# Reading the barstar surface: worked problems in nanobody design

A phenylalanine in a surface loop, with acidic residues close by, gives this site its character: a binder has to cover an aromatic ring and satisfy negative charge at once. The target is barstar, the bacterial protein that inhibits the ribonuclease barnase. The binder is a nanobody, a single antibody domain that grips mainly through three loops, CDR1, CDR2 and CDR3. Nothing here was measured in a laboratory; the structures and the effects on binding are all computational predictions.

Target, barstar: MTLLDECIEVLGADTEIFTDSEKEKILDTFKSFFSFTEWGRIDWDKVSKKEDVNTVNDITAYLEKCYENFNTVVYVIWDEGTLPIIKTDLKKVLECIDDVTAVSFDTWIFSPSSGYVIEIYHEGEVLVGIR

Binder, starting nanobody: QVQLVESGGGLVQAGGSLRLSCAASGFISNVRSQYWYRQAPGKEREWVAAILVPGGSTRYADSVKGRFTISRDNAKNTVYLQMNSLKPEDTAVYYCNVREKVDPLVLAAYWGQGTQVTVSA

Backbone model:
Amino acid sequence: MTLLDECIEVLGADTEIFTDSEKEKILDTFKSFFSFTEWGRIDWDKVSKKEDVNTVNDITAYLEKCYENFNTVVYVIWDEGTLPIIKTDLKKVLECIDDVTAVSFDTWIFSPSSGYVIEIYHEGEVLVGIR
Amino acid sequence: QVQLVESGGGLVQAGGSLRLSCAASGFISNVRSQYWYRQAPGKEREWVAAILVPGGSTRYADSVKGRFTISRDNAKNTVYLQMNSLKPEDTAVYYCNVREKVDPLVLAAYWGQGTQVTVSA
């Protein structure tokens, strides 16, 4: 049982999994919202609304500060190209953050409908950004 | 205070091999990931290799793929860098870095003082 399998199990039955062309469409959308550096992270110098965070509560506090209401349907994107993209609920992701971040070195949690992203980078920086 | 100690550096001729080790002088309870970086004189520090402790996934910089191998001995809490087919451009101080998970979203970083690798033509 892989770490990905464990992650999907804890996220629950409402989790959707995307591979191949569906995954590529989601990645295209993601990269249209946020530019990436050659080092494989979001180019945060180009993001005007952003916050360095340390806790799950900091994530939700910043989103609540920036939005009256925001969509909680998110895509979980890892830095490993052979992994699928997962669609699920933000609250479930944050409740299971240890299992989600264990899957690969870097994790992005992206909402195309509301335009926010959470980057959990392997060097320990966690940023929340709004496009 | 936890200190990382690199060892195994030295002088070697091109085409040769070295094995670097990185051991902690104290206890680190929840290692998430370990890295090797290097810095040549007058250049910026560059990433070389990484290992993710859960699952054992590894990553390498393009300049070292196929020549260098990162591995970990979980029992000894020690990470290694096997360097084969060494080239003069591999000459640098090599640094070990460890990320400890201290909270769900918080990593503590530990750095070694480095070990010199010199590859002569």

Numbering simply runs along each chain, so it does not follow antibody numbering schemes. The phenylalanine is barstar's F105. In the starting model, the nanobody's A50, L52 and R59, all in CDR2, pack against it. R59 also forms salt bridges with barstar's D79 and E80 and an H-bond to its S104. From CDR1, R32 H-bonds to the backbone of T101 and S104, while Y35 engages H122. From CDR3, K101 pairs with D98, R99 engages E123, and L105 sits among T55, V56 and I120.

Each problem changes one nanobody residue in the parent sequence, meaning the best design so far. A variant that outranks its parent replaces it; otherwise the parent stays.

## 1. K101R

**Problem.** Which better describes the K101R variant: a stronger binder than the parent sequence, or a weaker one?

**Solution.** A much weaker one, by prediction, so the parent sequence stays. In the parent, K101 in CDR3 forms a salt bridge with barstar's D98. Arginine keeps the positive charge, yet the model finds no reliable placement for the variant. Charge alone is evidently not enough; arginine's bulkier head group may suit this spot less well, though the contacts cannot confirm it.

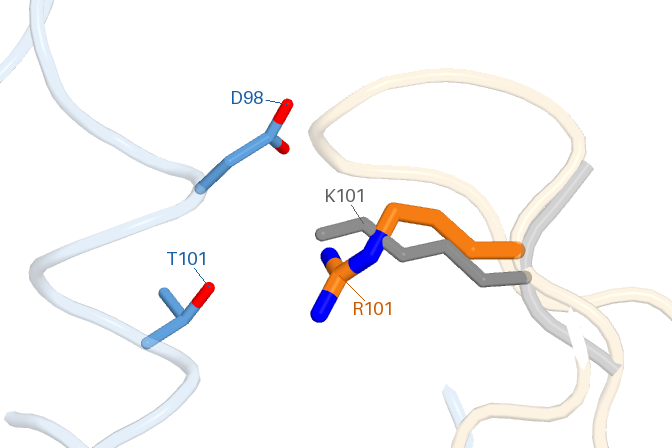
Close-up of K101R, with the old side chain in gray, the new one in orange, and barstar's D98 and T101 in blue. In every panel, a dashed line is a polar contact in that particular model; the discussion ignores those that don't recur across predictions.

## 2. R99S

**Problem.** How would R99S change the nanobody's engagement with barstar?

**Solution.** It is predicted to weaken engagement severely, and the parent sequence stays. R99, in CDR3, packs against barstar's E123 and H-bonds to that residue's backbone. With serine, the modelled complex has no trustworthy arrangement. The likely reason is size and charge: serine is short and neutral, so it offers an acidic neighbor much less than arginine does.

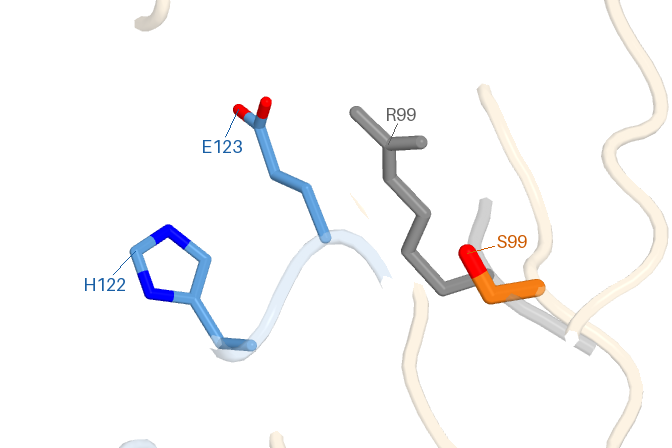
Close-up of R99S beside barstar's H122 and E123.

## 3. R32F

**Problem.** Explain how R32F changes binding to barstar.

**Solution.** It erodes predicted binding badly; the parent sequence is kept. R32, in CDR1, H-bonds to the backbone of barstar's T101 and S104. The phenylalanine variant yields no dependable pose. Phenylalanine's side chain cannot form such H-bonds, which probably matters more here than any gain in greasy surface.

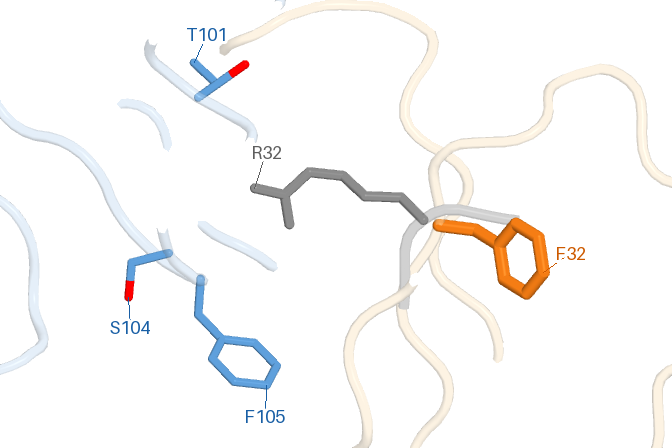
Close-up of R32F, the variant laid onto the earlier design's pose, with barstar's T101, S104 and F105.

## 4. S57N

**Problem.** Predict the consequence of S57N for engagement with barstar.

**Solution.** Probably weaker engagement, by a clear margin but not a drastic one. The parent sequence stays. S57, in CDR2, only grazes barstar's F105. Asparagine grazes V103 as well, but the modelled pose shifts and nearby R59 loses its H-bond to S104. The larger side chain may disturb its surroundings, costing more than its light new contact returns.

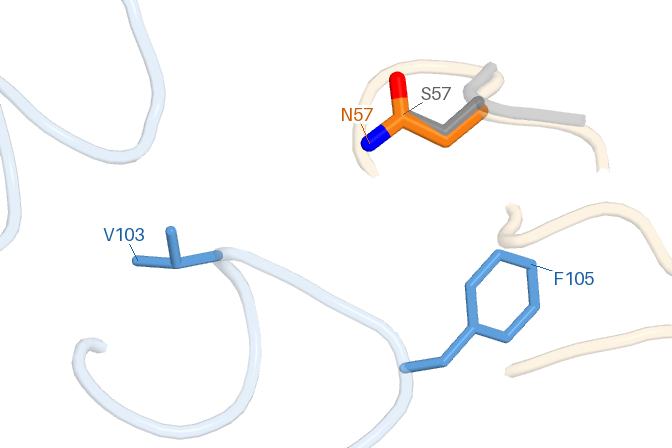
Close-up of S57N beside barstar's V103 and F105.

## 5. L52Y

**Problem.** Does L52Y make the nanobody–barstar association less stable?

**Solution.** Yes, the association is predicted to become far less stable, and the parent sequence stands. L52, in CDR2, packs on barstar's S104 and F105. Tyrosine might look like a natural partner for a phenylalanine, but the model gives the variant no settled position. A plausible reading is that the bulkier ring does not fit the space leucine fills.

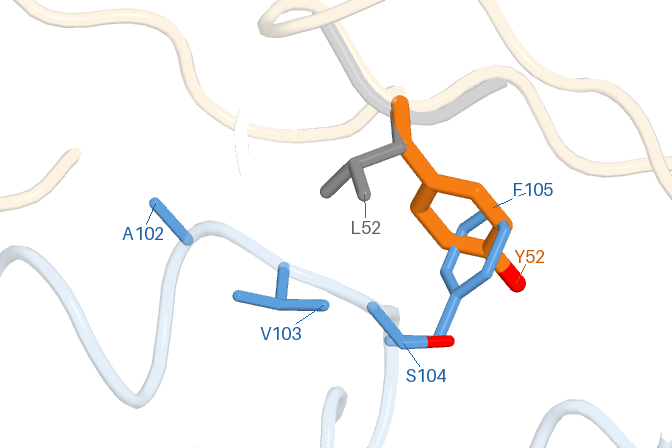
Close-up of L52Y, the variant laid onto the earlier design's pose, with barstar's A102, V103, S104 and F105.

## 6. R59L

**Problem.** What is the expected affinity change for the R59L variant?

**Solution.** A decrease, plain rather than extreme, so the parent sequence remains. R59, in CDR2, does two jobs: it packs on barstar's F105, and it forms salt bridges with D79 and E80 plus an H-bond to S104. Leucine keeps only the packing. Elsewhere, R32 gains an H-bond to the backbone of F105, but the variant still ranks lower. Losing the positive charge beside two acids is the likely cost.

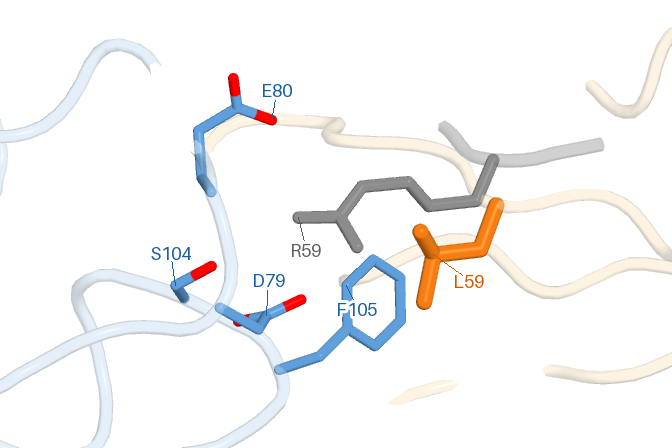
Close-up of R59L beside barstar's D79, E80, S104 and F105.

## 7. Y35K

**Problem.** Which better describes the Y35K variant: a stronger binder than the parent sequence, or a weaker one?

**Solution.** A far weaker one, according to the predictions; the parent sequence is unchanged. Y35, in CDR1, packs on barstar's H122 and H-bonds to its backbone. Lysine leaves the model without a convincing pose. Lysine can still H-bond, but it has no aromatic ring, so the lost packing surface is a reasonable suspect.

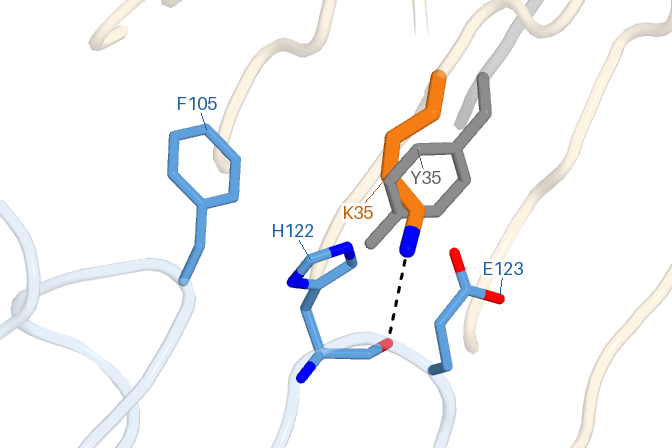
Close-up of Y35K beside barstar's F105, H122 and E123.

## 8. G55F

**Problem.** How would G55F change the nanobody's engagement with barstar?

**Solution.** It is predicted to weaken engagement greatly, so the parent sequence carries on. G55, in CDR2, makes only slight contact with barstar's L3, a helix residue. A phenylalanine might be expected to cover that leucine, yet no credible pose emerges. Glycine has no side chain, and the likeliest problem is that a large ring is too much for a place this tight.

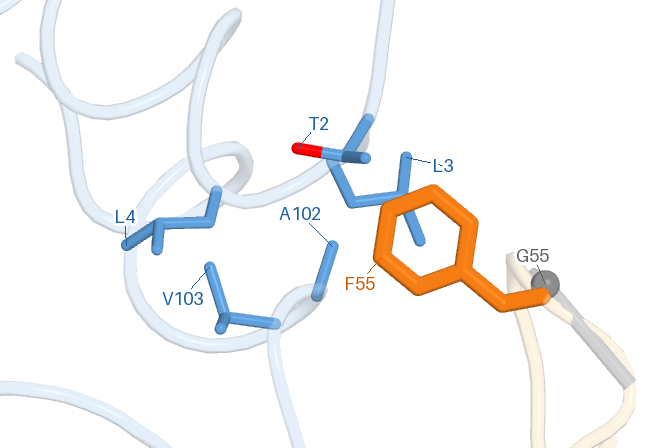
Close-up of G55F, the variant laid onto the earlier design's pose, with barstar's T2, L3, L4, A102 and V103.

## 9. D103E

**Problem.** Explain how D103E changes binding to barstar.

**Solution.** It boosts predicted binding by a large margin, and the variant becomes the new parent sequence. The contacts do not say why. D103, in CDR3, has no steady contact with barstar, and neither does E103. The mutation keeps the negative charge and lengthens the side chain slightly. Any benefit would have to be indirect, perhaps through the CDR3 loop itself, but that is only a guess.

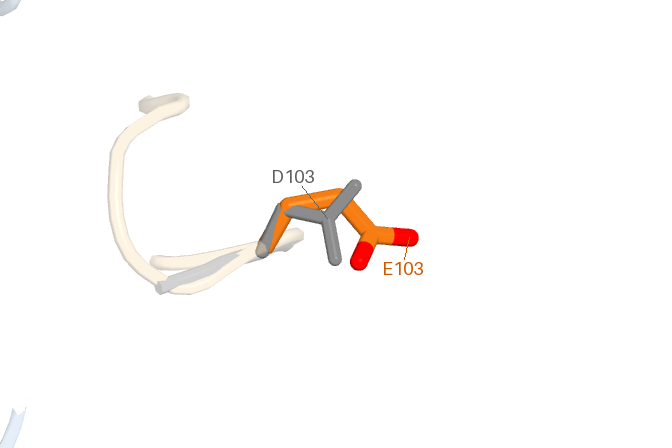
Close-up of D103E, where no barstar residue is close enough to be drawn.

## 10. S57Y

**Problem.** The parent sequence now carries E103. Predict the consequence of S57Y for engagement with barstar.

**Solution.** Probably much weaker engagement; the parent sequence stays. As with asparagine at this position, the new side chain adds only a light touch on barstar's V103 to the one on F105, and R59 again loses its H-bond to S104. Tyrosine is larger still, and its predicted penalty is larger too, which fits the idea that this spot favors a small residue.

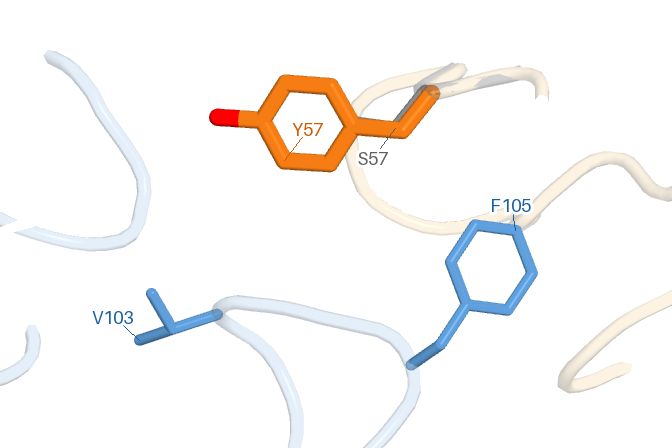
Close-up of S57Y beside barstar's V103 and F105.

## 11. R59W

**Problem.** Does R59W make the nanobody–barstar association less stable?

**Solution.** Yes, much less stable by prediction, and the parent sequence is retained. R59 bridges barstar's D79 and E80, H-bonds to S104 and packs on F105. Tryptophan offers a broad aromatic surface but no positive charge, and the model cannot place the variant with confidence. Together with R59L, this suggests that greasy contact with F105 does not replace the charge.

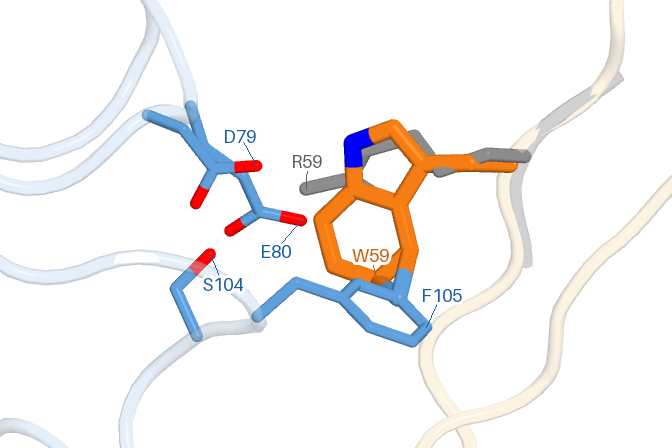
Close-up of R59W beside barstar's D79, E80, S104 and F105.

## 12. L105M

**Problem.** What is the expected affinity change for the L105M variant?

**Solution.** A large decrease, leaving the parent sequence in place. The nanobody's L105, in CDR3, packs on barstar's T55, V56, I120 and V126. Methionine loses I120 but reaches N54, I59 and I97, so it touches more residues, not fewer. The contacts therefore do not explain the drop. One possibility is that methionine's more flexible chain pays a higher price for being held in place.

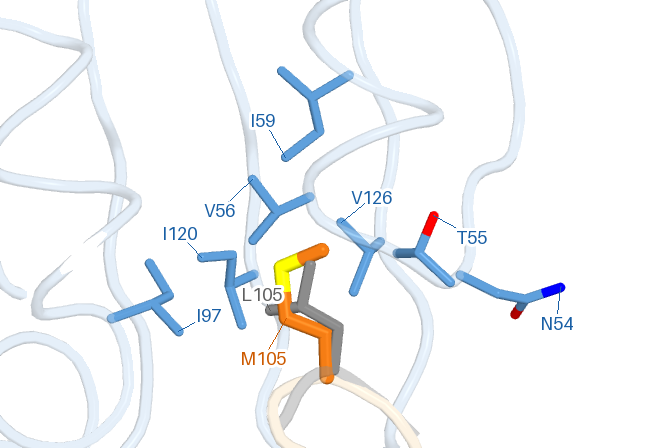
Close-up of L105M beside barstar's N54, T55, V56, I59, I97, I120 and V126.

## 13. S33P

**Problem.** Which better describes the S33P variant: a stronger binder than the parent sequence, or a weaker one?

**Solution.** A much weaker one, as modelled; the parent sequence holds. S33, in CDR1, has just a faint contact with barstar's H122, so little direct contact is at stake. Even so, the proline variant has no pose worth trusting. Proline stiffens the backbone, and it may disturb the loop that also presents R32 and Y35.

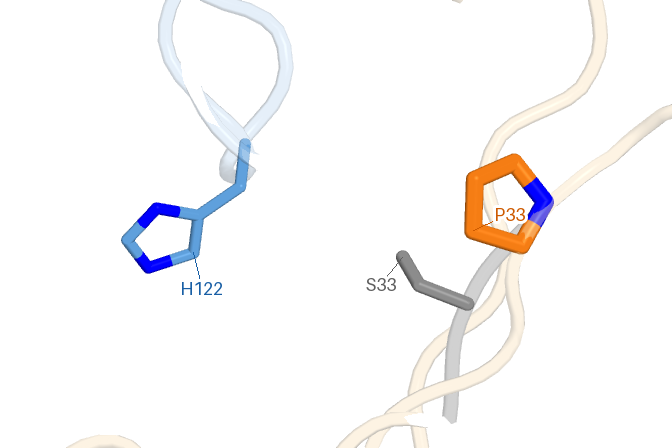
Close-up of S33P beside barstar's H122.

## 14. L105Y

**Problem.** How would L105Y change the nanobody's engagement with barstar?

**Solution.** It is predicted to weaken engagement heavily, and the parent sequence stays. Leucine at this CDR3 position packs among T55, V56, I120 and V126 of barstar, a mostly greasy setting. With tyrosine, the modelled interface fails to settle. Tyrosine is bulkier and carries a polar hydroxyl, and either feature could be unwelcome here.

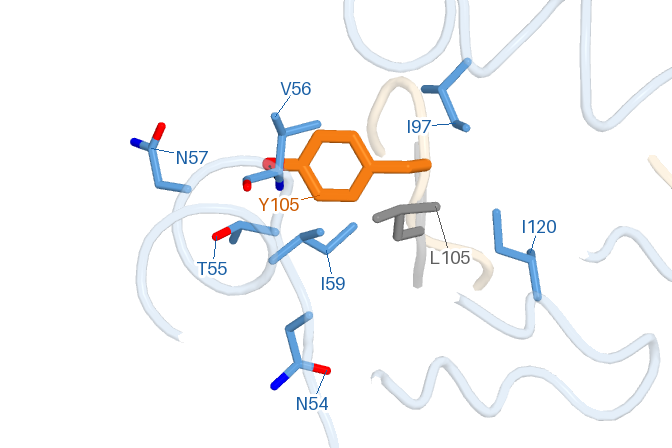
Close-up of L105Y beside barstar's N54, T55, V56, N57, I59, I97 and I120.

## 15. P54K

**Problem.** Explain how P54K changes binding to barstar.

**Solution.** It boosts predicted binding clearly, if less dramatically than D103E did, and K54 joins E103 in the new parent sequence. P54, in CDR2, lightly brushes barstar's L3 and A102. K54 packs properly on L3 instead. Lysine's long side chain is largely hydrocarbon, which probably lets it cover a leucine while its charged end stays near water.

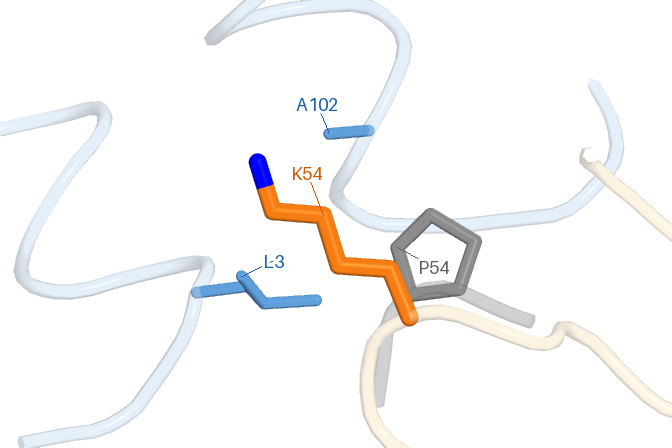
Close-up of P54K beside barstar's L3 and A102.

## 16. S33R

**Problem.** The parent sequence now carries both K54 and E103. Predict the consequence of S33R for engagement with barstar.

**Solution.** Probably far weaker engagement, so the parent sequence is kept. S33 makes a marginal contact with barstar's F105 in this parent. Arginine gives no firm pose. Since the position already tolerated proline poorly, size is not the whole story, but a long, charged side chain is probably hard to accommodate here.

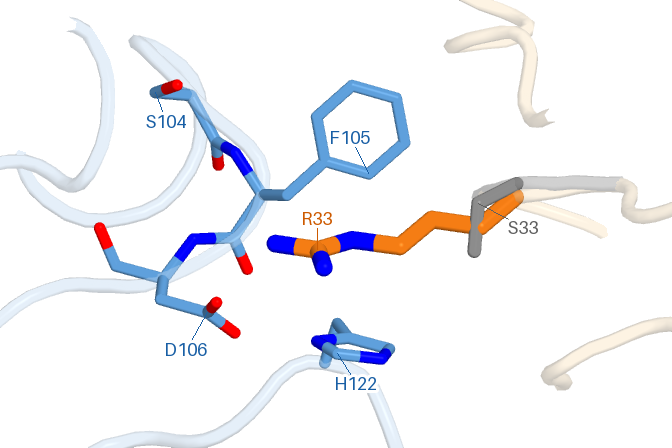
Close-up of S33R, the variant laid onto the earlier design's pose, with barstar's S104, F105, D106 and H122.

## 17. R32Y

**Problem.** Does R32Y make the nanobody–barstar association less stable?

**Solution.** Yes, far less stable in the predictions; the parent sequence stays. R32 now H-bonds to the backbone of three barstar residues, T101, S104 and F105. Tyrosine keeps only the link to T101, and the nanobody's P104 also loses its packing on D98. A single hydroxyl probably cannot stand in for arginine's several H-bonding groups.

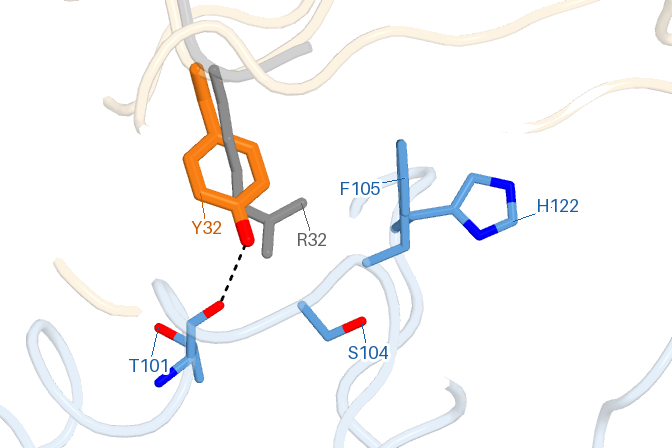
Close-up of R32Y beside barstar's T101, S104, F105 and H122.

## 18. R32M

**Problem.** What is the expected affinity change for the R32M variant?

**Solution.** A large decrease, and the parent sequence is not replaced. Arginine's H-bonds to the backbone of T101, S104 and F105 are again at stake, and the methionine variant has no dependable pose. Methionine is long and flexible but uncharged and poor at H-bonding, so length alone does not seem to meet this position's needs.

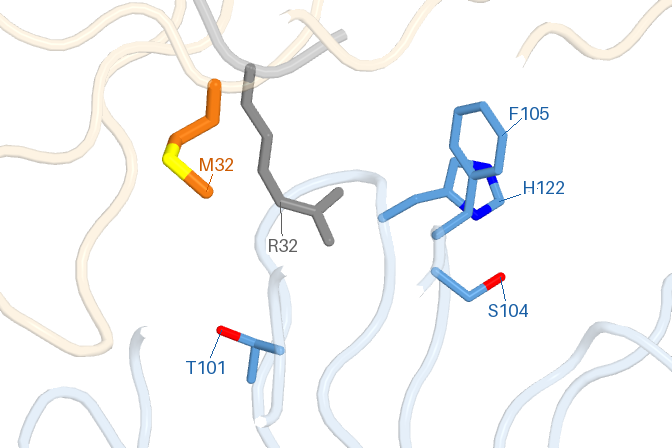
Close-up of R32M beside barstar's T101, S104, F105 and H122.

## The final design

The overall best is the starting nanobody with two mutations, D103E and P54K. It is predicted to bind much better than the start, with a confidently modelled interface.

Final nanobody: QVQLVESGGGLVQAGGSLRLSCAASGFISNVRSQYWYRQAPGKEREWVAAILVKGGSTRYADSVKGRFTISRDNAKNTVYLQMNSLKPEDTAVYYCNVREKVEPLVLAAYWGQGTQVTVSA

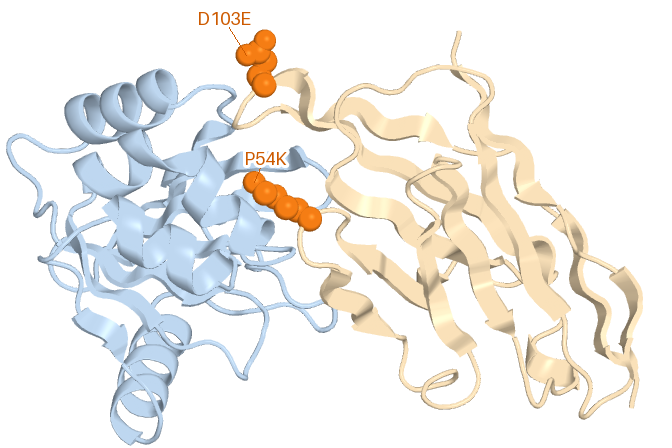
The whole final complex, with barstar pale blue, the nanobody pale orange, and the side chains that differ from the start shown as orange spheres.

## What barstar wants from a binder

The predictions favor positive charge placed precisely against barstar's acidic surface. Position 59 of the nanobody wants arginine, which serves D79, E80, S104 and F105 together; leucine and tryptophan both fall short. Position 32 also wants arginine, for its H-bonds to the backbone of the loop around F105, and phenylalanine, tyrosine and methionine all fare far worse. Position 99 favors arginine over serine beside E123. Position 101 favors lysine opposite D98, and even arginine is a poor swap.

Greasy contacts need the right shape as well as the right character. Leucine is preferred at 52, against S104 and F105, and at 105, among T55, V56, I120 and V126. Tyrosine does badly at both, and methionine does badly at 105 despite its wide contacts. At 35, tyrosine beats lysine beside H122.

Where the nanobody only grazes barstar, small residues are best left alone: serine at 33 and 57, glycine at 55. Position 54 is the exception at the edge, where lysine covers L3 better than proline does. Glutamate at 103 is strongly favored over aspartate, but with no contact to explain it, that preference is a result to note rather than a rule to reuse.